# Side-chain replacements in a minibinder against NusA

The target is the probable transcription termination protein NusA from Candidatus Woesearchaeota.

Target sequence: MNKIKYDINLMKYMQIFESLTKARLKDCIDNEQLIFVVEENEIGKAIGKGGSNVRRLESLLNKKVKIVEFSADVRQFIRNFIMPLQVNDINEEDKVIRIFGPDTKTKGLLIGREKKNLNNLKEITRRYFDFEDIRVV

Starting minibinder: SDLEGLLVVIKAETFELIAKIVKDPAERADYARELRERKAKFAKAEISPESRAEAERISARVERLLNQ

Every structure and every effect on binding here is a computational prediction, with nothing measured.

## 1. L7->R

Problem: Is the binder's L7->R variant an improvement over the reference, the best design so far, which is initially the starting sequence?

Solution: No, it is predicted to be on par, and L7 stays. In the binder's first helix, leucine and arginine both rest against target M11. The hydrocarbon stretch of arginine probably stands in for leucine.

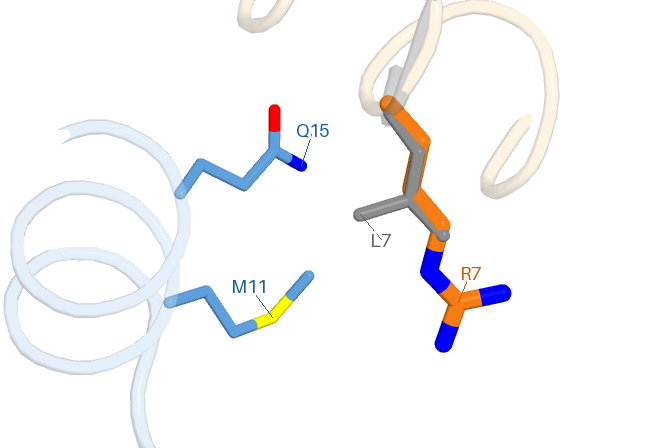
L7->R near target M11 and Q15, with the old side chain gray, the new one orange and target residues blue. Dashes in these pictures mark polar contacts in a single prediction; some don't hold up in repeat predictions, and the text doesn't count them.

## 2. L17->I

Problem: Would L17->I make the binder hold the target any differently?

Solution: Yes, far more weakly by prediction, so L17 stays. This first-helix leucine only grazes target I16 and L60, yet with isoleucine the binder cannot be placed reliably. Branching next to the backbone may disturb the helix or its fit.

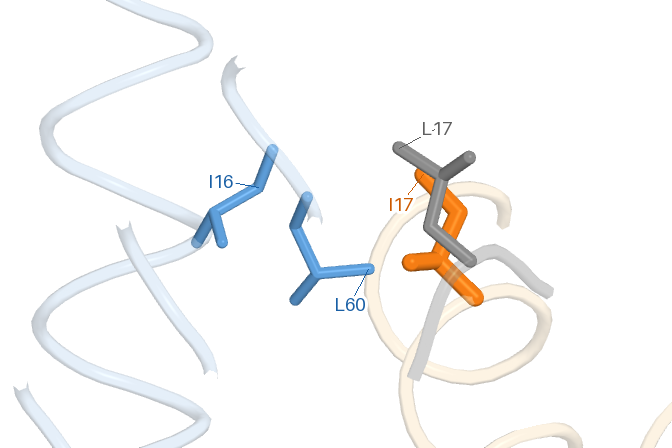
L17->I beside target I16 and L60.

## 3. V8->A

Problem: Does V8->A improve the binder's complementarity with the target?

Solution: No, modelled binding is about unchanged, and V8 remains. Neither residue makes lasting contact with the target from this first-helix position, so trimming the side chain probably costs the interface little.

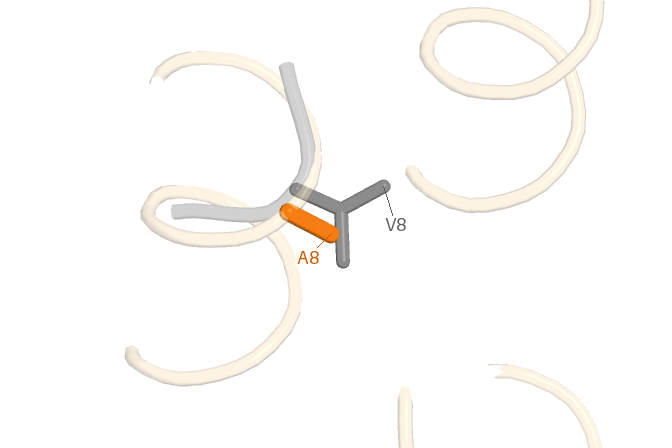
V8->A, with no target residue near enough to draw.

## 4. Y31->H

Problem: Does Y31->H in the binder leave binding unchanged?

Solution: No, predicted binding drops sharply, and Y31 is retained. From the second helix, tyrosine hydrogen-bonds to the backbone of target S19. With histidine, no dependable bound arrangement emerges. Its smaller, more polar ring may fill the space poorly.

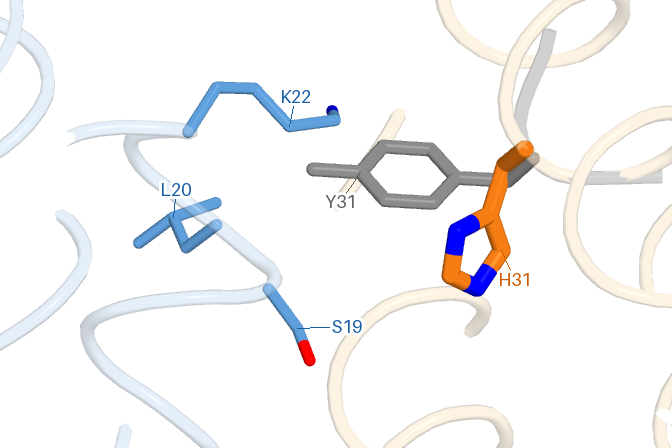
Y31->H near target S19, L20 and K22.

## 5. E34->Y

Problem: How does the binder with E34->Y compare with the reference?

Solution: It probably underperforms, so E34 stays. This second-helix glutamate forms a salt bridge with target K22, whereas tyrosine merely brushes target E18 and S19. Losing the charge pair is a likely cause, although other contacts shift too. Binder L7 takes over from I10 against target Q15, and binder Y31 trades its hydrogen bond for packing against target L20 and K22.

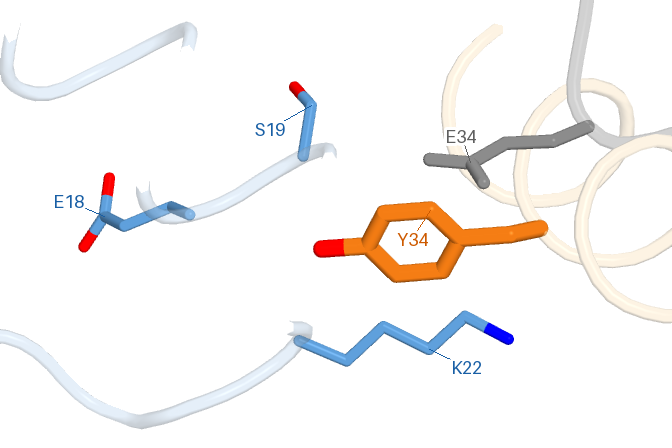
E34->Y with target E18, S19 and K22.

## 6. F15->L

Problem: Is the binder's F15->L variant an improvement over the reference?

Solution: Yes, it is a predicted improvement and becomes the reference. Neither side chain at this first-helix position touches the target consistently, and binder K11 loses its hydrogen bond to target S19. The contacts do not explain the gain.

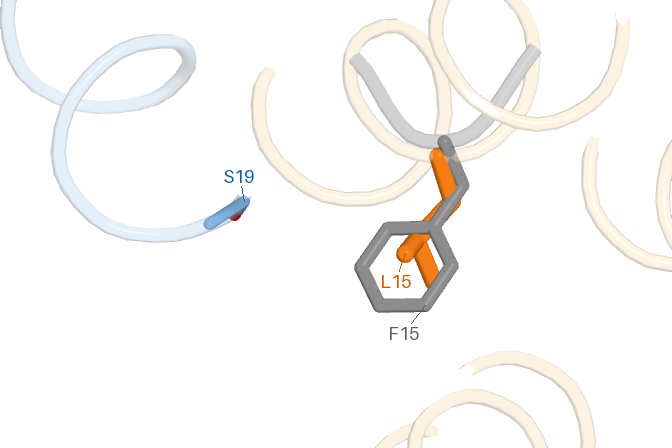
F15->L near target S19.

## 7. I21->N + Y31->L

Problem: Would I21->N + Y31->L change how strongly the binder holds the target?

Solution: Yes, binding is expected to be much weaker, and neither replacement is kept. In the reference, first-helix I21 lies against target R56 and L60, while binder Y31 bonds to the backbone of target S19. The variant's placement is too uncertain to read contacts from. Losing either the hydrophobic isoleucine or the aromatic ring could hurt, and the pair does not separate them.

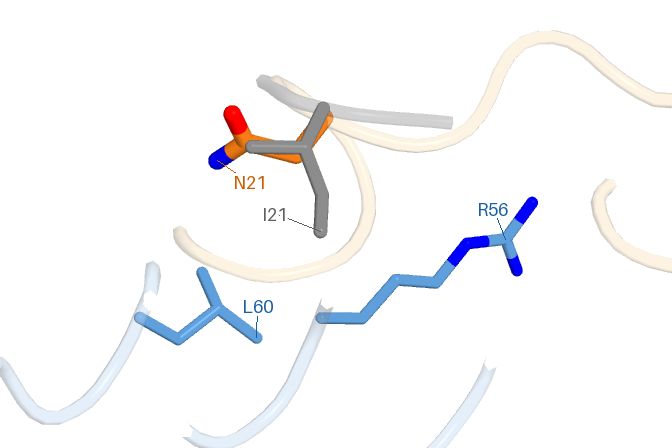
I21->N beside target R56 and L60.

## 8. T14->A

Problem: Does T14->A give the binder a better fit to the target?

Solution: Yes, computed binding improves, and A14 joins L15 in the reference. Threonine and alanine both sit against target Q15 and I16. Alanine may suit this close approach because it is small, has no hydroxyl to bury and should help the first helix hold its shape.

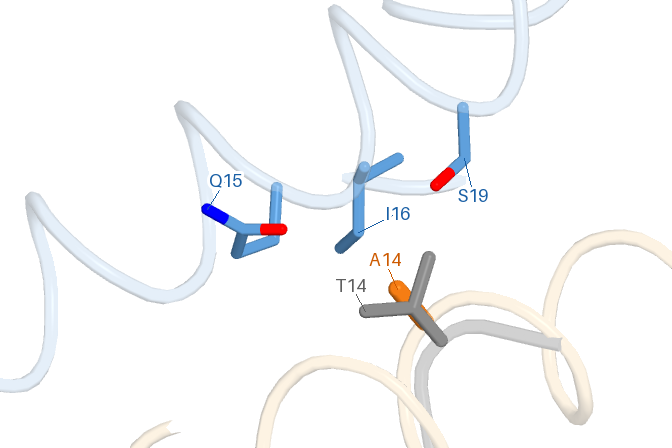
T14->A with target Q15, I16 and S19.

## 9. I18->L

Problem: Does binding stay the same with I18->L in the binder?

Solution: No, it is predicted to fall steeply, so I18 stays. This first-helix isoleucine nestles against target S19 and L20, while leucine yields no trustworthy model of the complex. The two are isomers, which suggests that shape matters here beyond hydrophobicity.

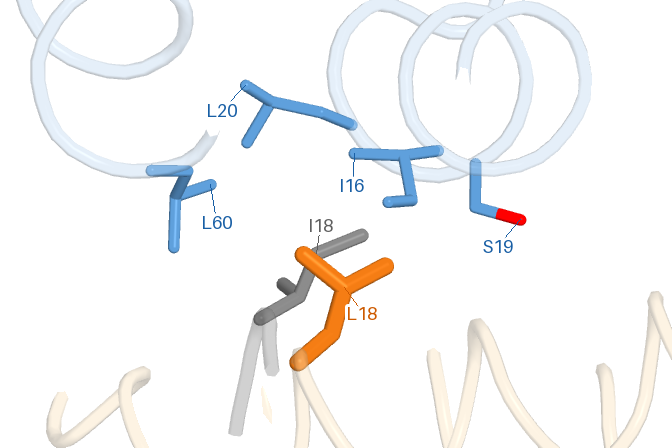
I18->L among target I16, S19, L20 and L60.

## 10. K11->Q + E34->W

Problem: How does the binder fare with K11->Q + E34->W?

Solution: It probably underperforms the reference, and both replacements are dropped. First-helix K11 leans on target Q15, which glutamine hardly reaches. Tryptophan gives up the salt bridge to target K22 for a glancing contact with target S19, and binder Y31 loses its hydrogen bond. The lost charge pair echoes E34->Y, though K11->Q may contribute.

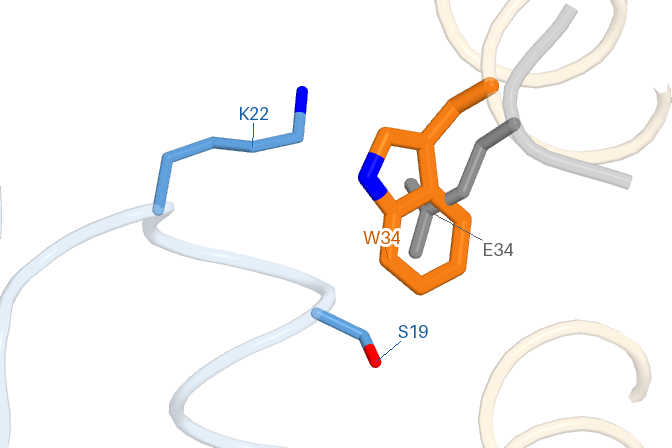
E34->W near target S19 and K22.

## 11. E34->D + V62->A

Problem: Is the binder with E34->D + V62->A an improvement over the reference?

Solution: Yes, by prediction it is, and both replacements enter the reference. The shorter aspartate preserves the salt bridge to target K22. Binder position 62, in the third helix, has no persistent target contact before or after. Binder Y31 loses its bond to the backbone of target S19, so that bond appears dispensable. The contacts offer no clear reason for the gain, and neither replacement can take the credit alone.

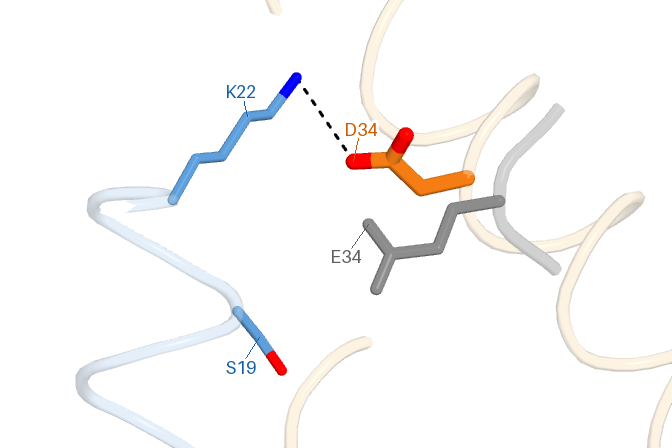
E34->D near target S19 and K22.

## 12. E27->T

Problem: Would the binder engage the target any differently with E27->T?

Solution: Yes, far more weakly in the prediction, so E27 stays. From the second helix, glutamate forms a salt bridge with target R56. Short, neutral threonine scarcely meets that arginine, and the missing attraction probably accounts for the drop.

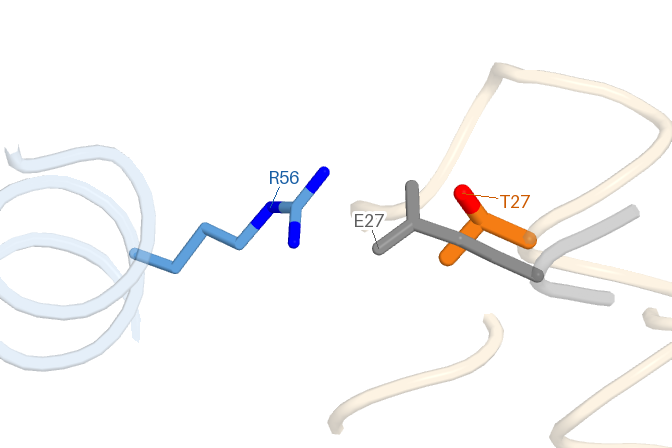
E27->T beside target R56.

## 13. R64->K

Problem: Does R64->K in the binder improve complementarity at the interface?

Solution: No, predicted binding is essentially unchanged, and R64 remains. Neither residue steadily engages the target from this third-helix position, and both are positive, so the target presumably sees little difference.

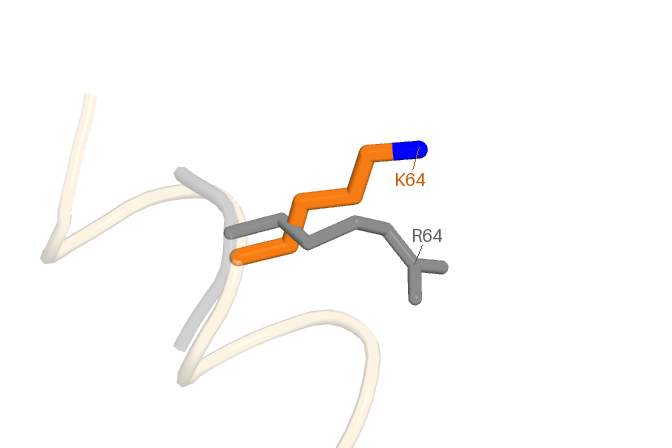
R64->K, with no target residue close enough to show.

## 14. Y31->F

Problem: Does Y31->F in the binder leave binding as it is?

Solution: Yes, modelled binding is about the same, and the reference keeps Y31. In this reference, tyrosine lies against target L20 and hydrogen-bonds to its backbone. Phenylalanine cannot make that bond but rests against target L20 and K22. Together with the histidine result, this suggests that a large hydrophobic ring matters more than the hydroxyl.

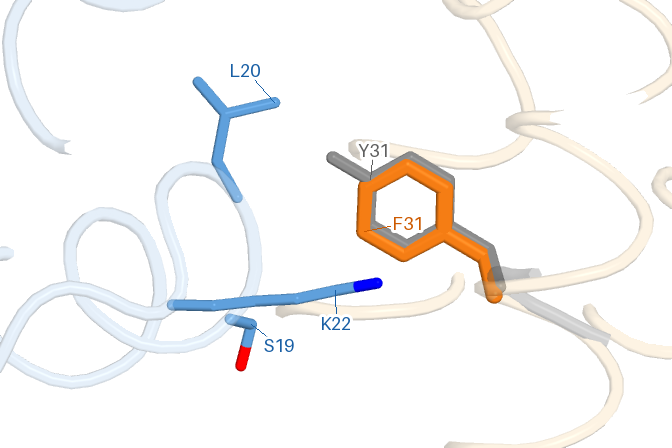
Y31->F with target S19, L20 and K22.

## 15. E27->R

Problem: How does the binder with E27->R measure up to the reference?

Solution: It probably underperforms by a wide margin, so E27 stays. Arginine finds a hydrogen bond to the backbone of target L20, but puts a positive charge near target R56 in place of the salt bridge. Lost attraction and added repulsion likely outweigh the new bond.

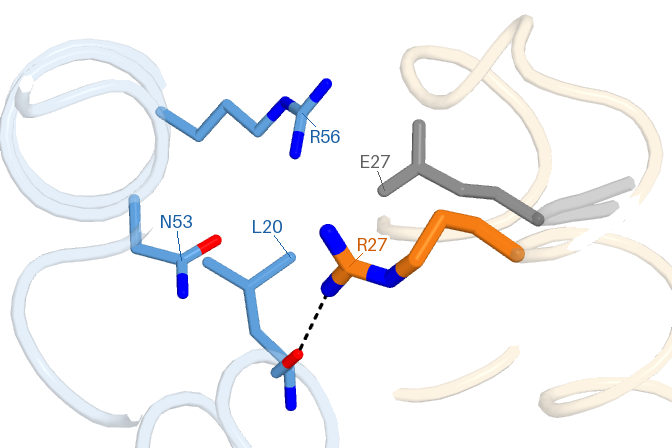
E27->R near target L20, N53 and R56.

## 16. K11->Q + E27->Q

Problem: Is the binder's K11->Q + E27->Q variant an improvement over the reference?

Solution: No, it is a predicted step backward, and neither replacement is kept. Binder Q11 lies against target Q15 as lysine does, while binder Q27 turns the salt bridge with target R56 into a hydrogen bond. Lost charge would fit the other results at position 27, but K11->Q is never tested alone and may share the cost.

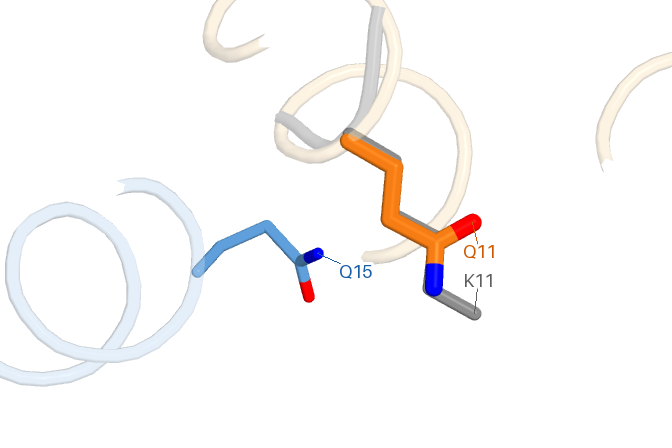
K11->Q beside target Q15.

## What the target favors

The best design carries T14->A + F15->L + E34->D + V62->A. It is predicted to bind far better than the start, and its interface is modelled with confidence.

Final sequence: SDLEGLLVVIKAEALELIAKIVKDPAERADYARDLRERKAKFAKAEISPESRAEAERISARAERLLNQ

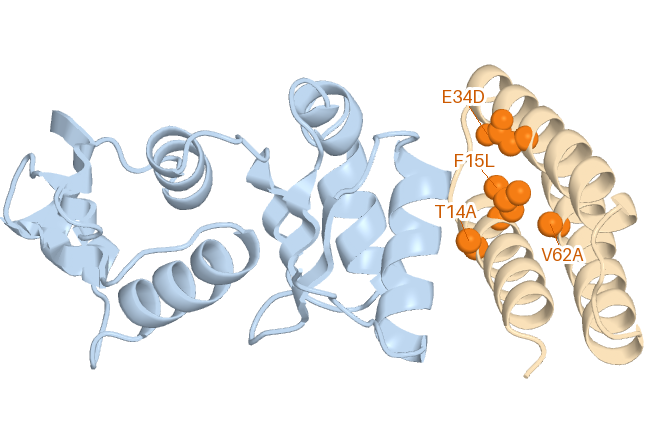
The final complex, with the target pale blue, the binder pale orange and side chains that differ from the start as orange spheres.

The predictions favor a largely hydrophobic face on the binder's first helix. Binder L6, L7, I10 and K11 cover target I8, M11, K12 and Q15, with arginine tolerated at position 7. Small A14 suits target Q15 and I16. Binder L17 meets target I16, binder I18 meets target S19 and L20, and binder I21 meets target R56 and L60.

On the second helix, they favor acidic side chains facing the target's positive charges: binder E27 opposite target R56, and binder D34 or E34 opposite target K22. Between them, tyrosine or phenylalanine at position 31 covers target L20. Binder R38 adds a hydrogen bond to target S19, though its importance is untested. Positions without steady target contact can matter too, as the preference for binder L15 shows.

For predicted binding, the things to avoid are swapping leucine and isoleucine at binder positions 17 or 18, histidine at 31, bulky aromatics at 34, and removing or reversing the negative charge at 27.